Scientist: The target is histone H1 from Betaproteobacteria: MSHHDKLLEALETYKAENEKFQVKGVKASAARARKALQEIAGSCKERRKEITAEKESREGAGAGMSQDAARHAHVRK

The starting antibody, numbered sequentially along each chain, is: VH: QVQLQQSGAEVKKPGESLKISCEASGYLFKTAYIGWVRQMPGKGLEWMGIIDPADSDTRYSPPFQGQVTITADRSITTAYLEWSSLKASDTAMYYCARHTFDLEGKAEEPWGQGTLVTVSS VL: DIQMTQSPDSLAVSLGERATINCESSQTLYNENVKKNFLAWYQQKPGQPPKLLISWASIRASGVPDRFSGSGSGTSFTLTISSLQAEDVAVYYCQQYYGDPFTFGQGTRLEIK

Structure prediction before any mutation:
């Protein structure tokens, strides 16, 4: 499961547990809401790393490697 | 598309055990309560109890406390209603329902299609 | 337990007219912290499971026509159908989720006059 999916799942969990706590005062929901907030924070950090790595990979591949490689291959032939 | 799918109709004799199921889909199962509601023939709706699938915390309405068991299995996103020994007075339609405390009122709160349980000698 | 009492038990209304169903609770359903009434309305057509119409006393559930509206606060609540249609023939239930256990009203049968 990607950090994108982890982030969205943790957010859904946080919303639900926060509502249970706010509305009914369920103590276990307070603890689960706090844990979901920790997971959101961690997932945010990790997702930022994933986006940077994907951006760099796309820039390396898109910036000319496929076009330049194709031109160089034709020249040799 | 939040959906609840219940197991099929049952015909039983007094004293037999029974476990009926409610399979949930379309949402993160642990985030919403599942409740069970009885409707006796020609009668209104009665809340039997609810379960929080997040930790299996279960609350029963007094007439049903000790009479049925409500459980949930998160690995197959399914809630259950179980009798260890059925009585003729258990003849009814049984619904499961998803319940949330979404203050905006936008969460889907569907009901299952119902499971008819008939208990007769 | 919080007792929920509906009135009337049955109601006949002409097509296109206004239908009004009342629900009274034995204690307040208003929560000061969230500033909401813990009251829902359900519709049950013959042979079908109940369907949520209104939550928090006045908020229509998704897909519910705007001719359905809920009002009231505290212990007294009303479901109004502003222009009755044939498909609105059903039994209507109020339900509180303020206390444990949740409880339903006895139901109100709505028919076309």
């Amino acid at each position: 499961m990607s950090h994108h999916d982890k982030l969205l799942e943790a957010l859904e969990t946080y919303k639900a547990e926060n509502e249970k706590f706010q509305v009914k005062g369920v103590k276990a929901s307070a603890a689960r809401a706090r844990k979901a907030l920790q997971e959101i924070a961690g997932s945010c950090k990790e997702r930022r790393k994933e986006i940077t790595a994907e951006k760099e990979s796309r820039e390396g591949a898109g910036a000319g490697m496929s076009q330049d490689a194709a031109r160089h291959a034709h020249v040799r032939k | 598309q939040v959906q609840l799918q219940q197991s099929g109709a049952e015909v039983k004799k007094p004293g037999e055990s029974l476990k009926i199921s409610c399979e949930a889909s379309g949402y993160l199962f642990k985030t919403a309560y599942i409740g069970w509601v009885r409707q006796m023939p020609g009668k209104g709706l009665e809340w039997m109890g609810i379960i929080d699938p997040a930790d299996s915390d279960t609350r029963y309405s007094p007439p049903f406390q000790g009479q049925v068991t409500i459980t949930a299995d998160r690995s197959i996103t399914t809630a259950y209603l179980e009798w260890s020994s059925l009585k003729a007075s258990d003849t009814a339609m049984y619904y499961c329902a998803r319940h949330t405390f979404d203050l905006e009122g936008k969460a889907e709160e569907p009901w299952g299609q119902g499971t008819l349980v008939t208990v007769s000698s | 337990d919080i007792q929920m009492t509906q009135s009337p038990d049955s109601l006949a209304v002409s097509l296109g007219e206004r239908a009004t169903i009342n629900c009274e609770s034995s204690q307040t359903l208003y929560n000061e912290n969230v500033k909401k009434n813990f009251l829902a309305w359900y519709q049950q057509k013959p042979g079908q499971p109940p369907k949520l119409l209104i939550s928090w006393a006045s908020i229509r559930a998704s897909g519910v026509p705007d001719r359905f509206s809920g009002s009231g606060s505290g212990t007294s609540f009303t479901l109004t159908i502003s222009s009755l249609q044939a498909e609105d023939v059903a039994v209507y239930y109020c339900q509180q989720y303020y206390g444990d256990p949740f409880t339903f009203g006895q139901g109100t049968r709505l028919e076309i006059k």

Colleague: Every structure and binding outcome here is computed, with none measured.

Scientist: The first variant pairs VH L28Y with VL V34K. VH Leu28 rests against target Glu9 and Glu12, and VL Val34 against target Val23. Is stronger engagement predicted?

Colleague: No, weaker, with no reliable pose. Lysine may suit the nonpolar target Val23 poorly, though either substitution could be responsible.

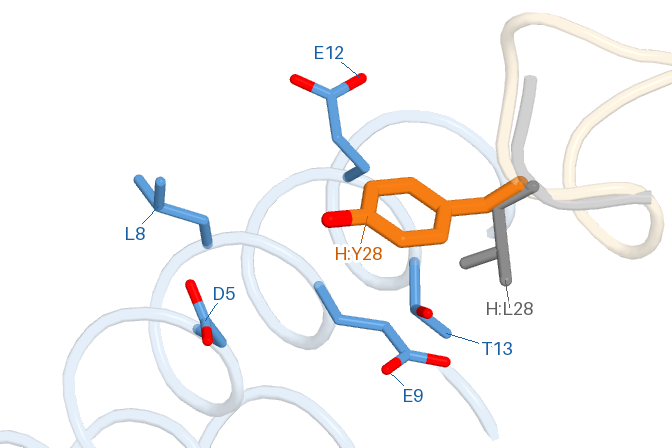
VH L28Y near target Glu9 and Glu12, with the old side chain gray, the new one orange and target residues blue. Only one of the repeated predictions is pictured each time, with dashes for its possible hydrogen bonds; a bond that most other predictions lack is treated as absent in the text.

Scientist: Next come VH Y27F, T31D and L103K. Tyr27 grazes target Glu12, Thr31 meets target Glu12 and Ala16, and Leu103 covers target Val23. Does the variant retain less predicted affinity?

Colleague: Yes, far less, and its placement is uncertain. Aspartate plausibly repels target Glu12, while lysine puts charge into a hydrophobic contact.

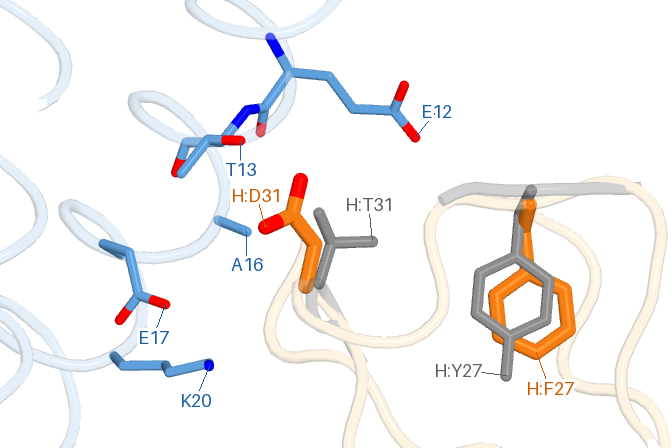
VH T31D and Y27F, overlaid on the parent pose, near target Glu12 and Ala16.

Scientist: Take VH Y33F, A54L and F101R. Tyr33 lies against target Lys20, Ala54 against target Arg32, and Phe101 against target Val23 and Lys24. Is modelled binding diminished?

Colleague: Yes, greatly, and no dependable complex emerges. One possible cause is arginine bringing positive charge toward the target's lysines.

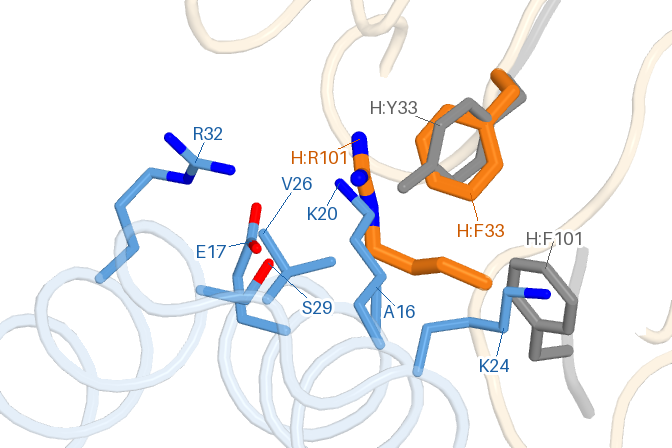
VH F101R and Y33F, overlaid on the parent pose, near target Lys20 and Lys24.

Scientist: Consider VH F101I and D102G with VL G99L. Phe101 contacts target Val23 and Lys24, Asp102 sits near the like-charged target Glu19, and Gly99 brushes target Lys24. Is recognition predicted to improve?

Colleague: No, it worsens sharply, leaving the pose unresolved. Losing the aromatic ring and shifting glycines between loops might outweigh any relief of repulsion.

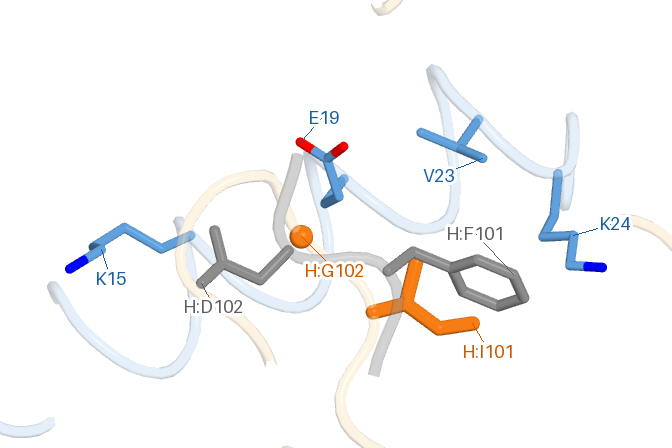
VH F101I and D102G near target Glu19, Val23 and Lys24.

Scientist: What about VH D52Y with VL Y97Q? Asp52 forms salt bridges with target Lys20 and Arg32, despite nearby target Glu17. Tyr97 makes a backbone hydrogen bond to target Lys24. Does computed binding improve?

Colleague: No, it becomes much worse, without a trustworthy pose. Tyrosine cannot form those salt bridges, which may explain part of the loss.

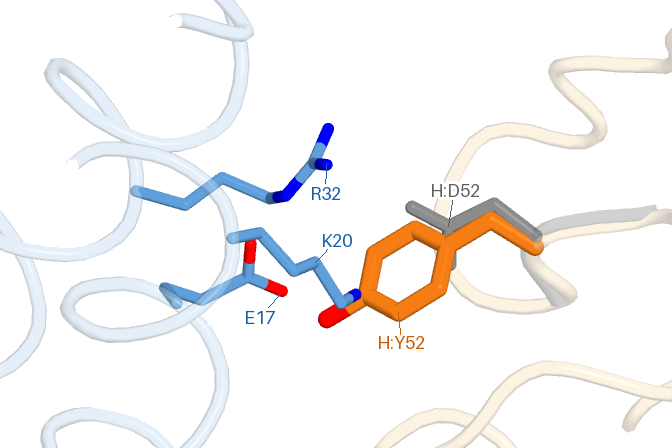
VH D52Y, overlaid on the parent pose, near target Glu17, Lys20 and Arg32.

Scientist: Now VH A107V and E109G join VL Y97F. Only Tyr97 has a steady contact, its backbone bond to target Lys24. Is the antibody expected to engage more strongly?

Colleague: No, much less strongly, and its position is unclear. Contacts don't explain this, since phenylalanine keeps the same backbone. The VH substitutions might disturb CDR-H3's shape.

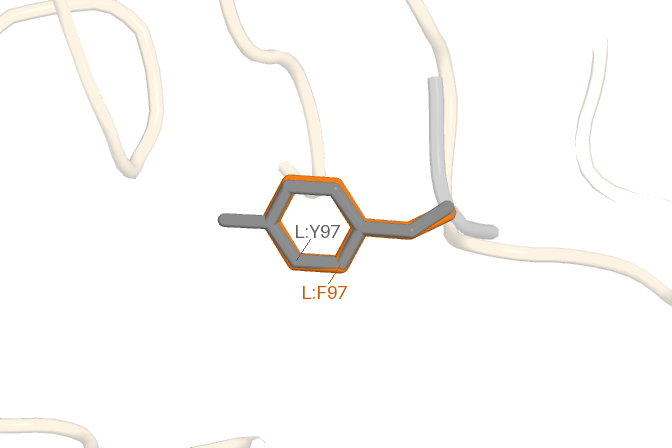
VL Y97F, with no target residue close enough to draw.

Scientist: Another variant combines VH A54G and D102S with VL I59T. Ala54 touches target Arg32, Asp102 neighbors target Glu19, and Ile59 has no lasting contact. Does it retain less computed affinity?

Colleague: Yes, much less, with no convincing pose. Glycine may loosen CDR-H2 beside target Arg32, but the effects cannot be separated.

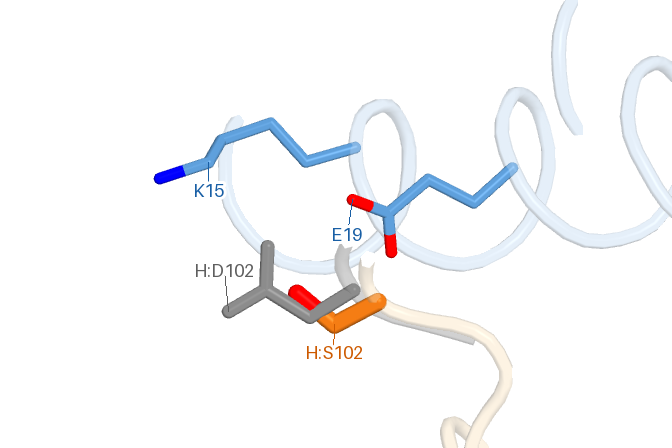
VH D102S near target Lys15 and Glu19.

Scientist: Suppose VH D102S comes with VH L28I and VL F102Y. VH Asp102 is near target Glu19, Leu28 meets target Glu9 and Glu12, and VL Phe102 has no steady contact. Is predicted binding diminished?

Colleague: No, it is about level, so the parent sequence stays. VH Ile28 keeps both contacts, VH Ser102 skims target Glu19, and VL Tyr102 skims target Lys24, while VH Thr31 loses target Glu12. Serine looks tolerable, shifting suspicion in the previous variant toward VH A54G or VL I59T.

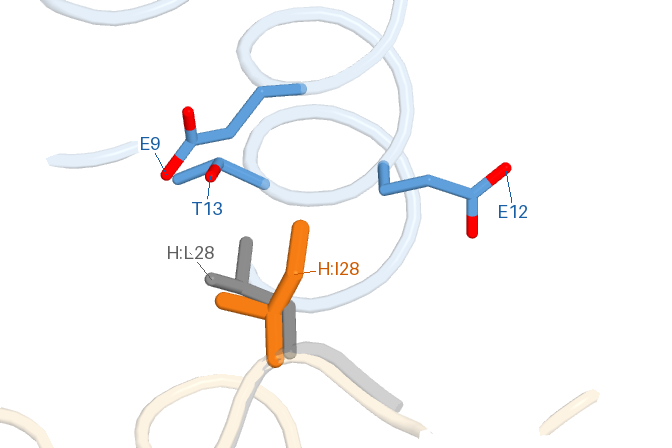
VH L28I near target Glu9, Glu12 and Thr13.

Scientist: Then there are VH F101D and D102F with VL Y97W. Phe101 covers target Val23 and Lys24, Asp102 adjoins target Glu19, and Tyr97 bonds to target Lys24 through the backbone. Does modelled recognition improve?

Colleague: No, it worsens, and the pose is unreliable. Moving the ring along one position may leave aspartate facing the nonpolar target Val23.

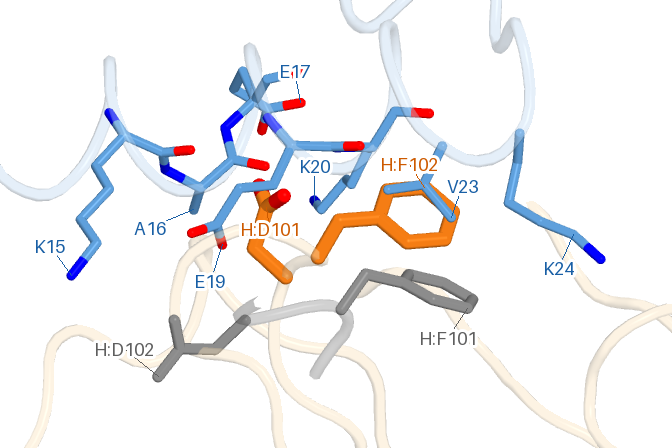
VH D102F and F101D, overlaid on the parent pose, near target Glu19, Val23 and Lys24.

Scientist: How about VH L28D, D52E and D55T? Leu28 touches target Glu9 and Glu12. Both aspartates pair with target Arg32, and Asp52 also with target Lys20. Is binding predicted to improve?

Colleague: No, it is far worse, with no settled pose. VH Asp28 probably meets repulsion, threonine gives up a salt bridge, and the longer glutamate may fit poorly beside target Glu17.

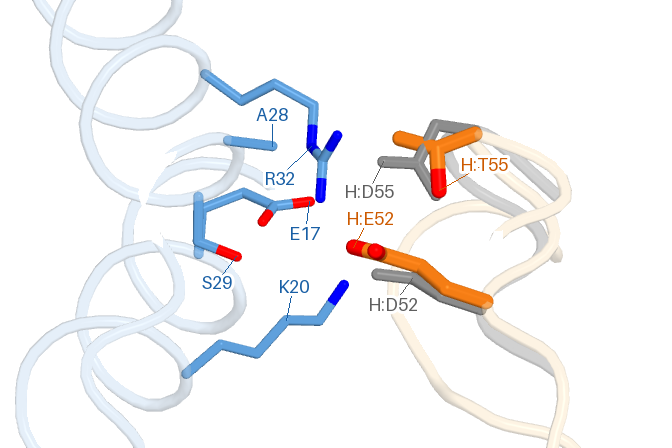
VH D52E and D55T, overlaid on the parent pose, near target Glu17, Lys20 and Arg32.

Scientist: Next are VH Y27F, A54Q and L103R, whose original residues graze target Glu12, touch target Arg32 and cover target Val23, respectively. Will modelled engagement be stronger?

Colleague: No, weaker, and the placement is doubtful. Like lysine earlier, arginine may be a poor partner for target Val23, although both variants also carry VH Y27F.

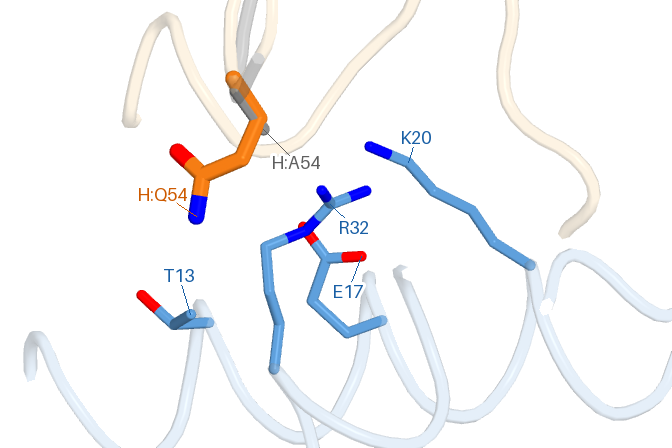
VH A54Q near target Glu17, Lys20 and Arg32.

Scientist: Take VH F101I with VL F38I and G99F. Both phenylalanines meet target Val23, VH Phe101 also meets target Lys24, and Gly99 brushes that lysine. Is less predicted affinity retained?

Colleague: Yes, far less, and no clear pose forms. Every variant replacing VH Phe101 has fallen back, suggesting its ring matters. Bulk at VL position 99 could also crowd target Lys24.

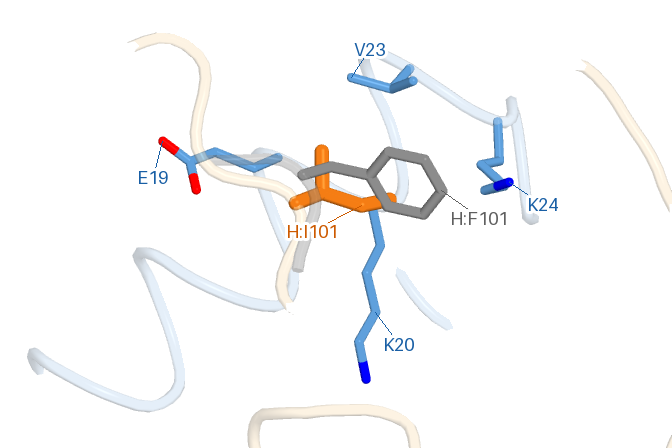
VH F101I near target Lys20, Val23 and Lys24.

Scientist: Consider VH E109Q with VL P101V and F102Y. None of the original residues contacts the target steadily. Is computed binding diminished?

Colleague: No, it is enhanced, and this becomes the parent sequence. Among the new residues, only VL Tyr102 grazes the target, at Lys24. That lysine also gains packing from VL Phe38 and a backbone hydrogen bond from VL Gly99. Replacing proline may let CDR-L3 settle differently, but no substitution is isolated.

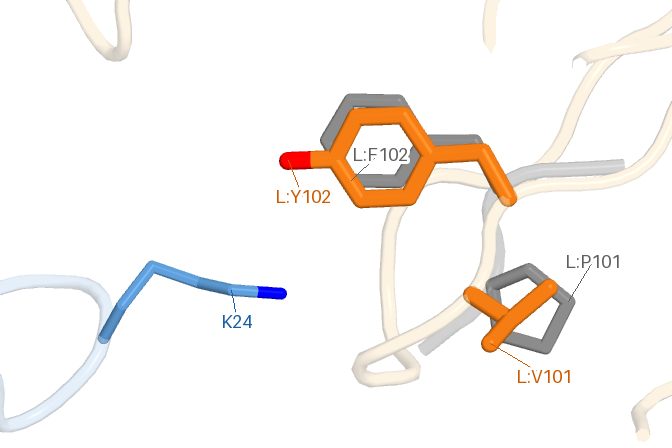
VL F102Y and P101V near target Lys24.

Scientist: On that parent come VH D102K with VL F38A and Y97F. Asp102 sits near target Glu19, Phe38 touches target Val23 and Lys24, and Tyr97 has its backbone bond to target Lys24. Is better recognition predicted?

Colleague: Yes, recognition improves, and all three carry forward. VH Lys102 and Leu103 make backbone hydrogen bonds to target Glu19, Leu103 also packs against it, and VH Phe101 reaches target Lys20. VL Phe97 keeps its bond, VL Ala38 has no steady contact, and VH Asp55 loses its packing against target Arg32. Removing repulsion may help CDR-H3 approach, though other variants lacking VH Asp102 brought no gain, so context seems important.

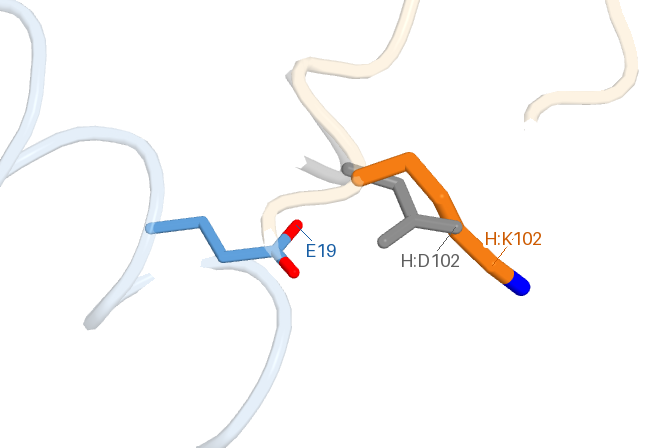
VH D102K beside target Glu19.

Scientist: What about VH L103M with VL N31Y? Leu103 contacts target Glu19, Gln22 and Val23, with a backbone bond to Glu19. Asn31 hydrogen-bonds to target Val23's backbone. Does predicted binding improve?

Colleague: No, it's roughly neutral, and the parent sequence stands. VH Met103 keeps only target Val23. VL Tyr31 packs against target Val23 and Lys24 and hydrogen-bonds to the lysine, while VL Phe97 loses its bond there. Gains and losses apparently cancel.

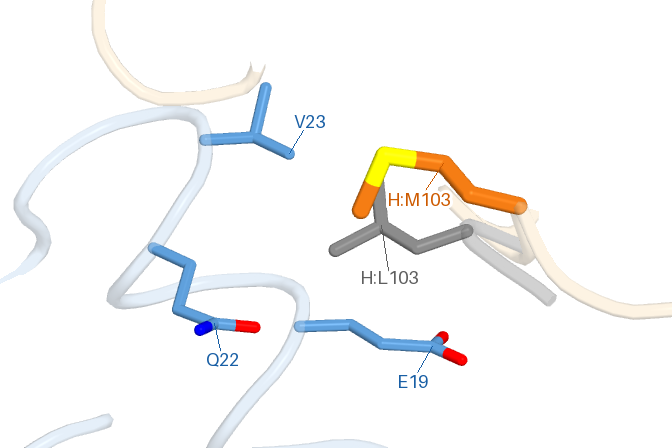
VH L103M near target Glu19, Gln22 and Val23.

Scientist: Now take VH K102A with VL Y98L. Lys102 bonds to target Glu19 and Tyr98 to target Lys24, both through the backbone. Is stronger engagement expected?

Colleague: Yes, stronger, and both are kept. The two bonds survive, VH Phe101 adds a backbone bond to target Glu19, and VH Asp55 again packs against target Arg32. This suggests VH position 102 needs no positive charge, since its backbone supplies the contact.

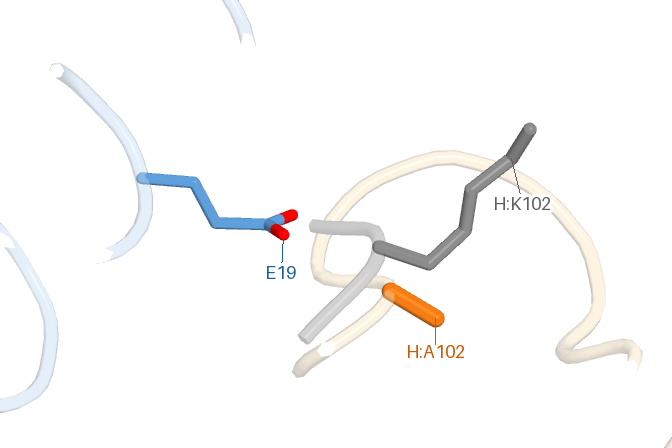
VH K102A beside target Glu19.

Scientist: Which design is best overall?

Colleague: That one, carrying VH D102A and E109Q with VL F38A, Y97F, Y98L, P101V and F102Y. It is predicted to bind far better than the start, with moderate confidence in the interface: VH: QVQLQQSGAEVKKPGESLKISCEASGYLFKTAYIGWVRQMPGKGLEWMGIIDPADSDTRYSPPFQGQVTITADRSITTAYLEWSSLKASDTAMYYCARHTFALEGKAEQPWGQGTLVTVSS VL: DIQMTQSPDSLAVSLGERATINCESSQTLYNENVKKNALAWYQQKPGQPPKLLISWASIRASGVPDRFSGSGSGTSFTLTISSLQAEDVAVYYCQQFLGDVYTFGQGTRLEIK

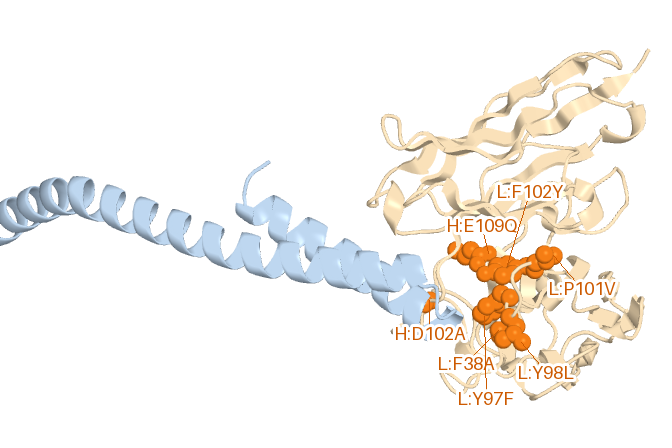
The final complex, with the target pale blue, the binder pale orange and side chains differing from the start as orange spheres.

Scientist: What does this target want from a binder?

Colleague: On this helical surface, the predictions favor aspartates at VH 52 and 55 for target Arg32, with Asp52 also pairing with target Lys20. Around target Val23 they favor nonpolar side chains: VH Phe101, VH Leu103 and VL Val34. Leucine or isoleucine at VH 28 and threonine at VH 31 suit the acidic stretch around target Glu12.

Backbone hydrogen bonds carry much of the rest, from VH 101 to 103 to target Glu19 and from VL 97 to 99 to target Lys24. Alanine suffices at VH 102, and glycine seems safest at VL 99.

The predictions discourage acids facing target Glu9, Glu12 or Glu19, charges against target Val23, and replacing VH Phe101 or the CDR-H2 aspartates. Because substitutions always come in groups here, each preference remains an inference.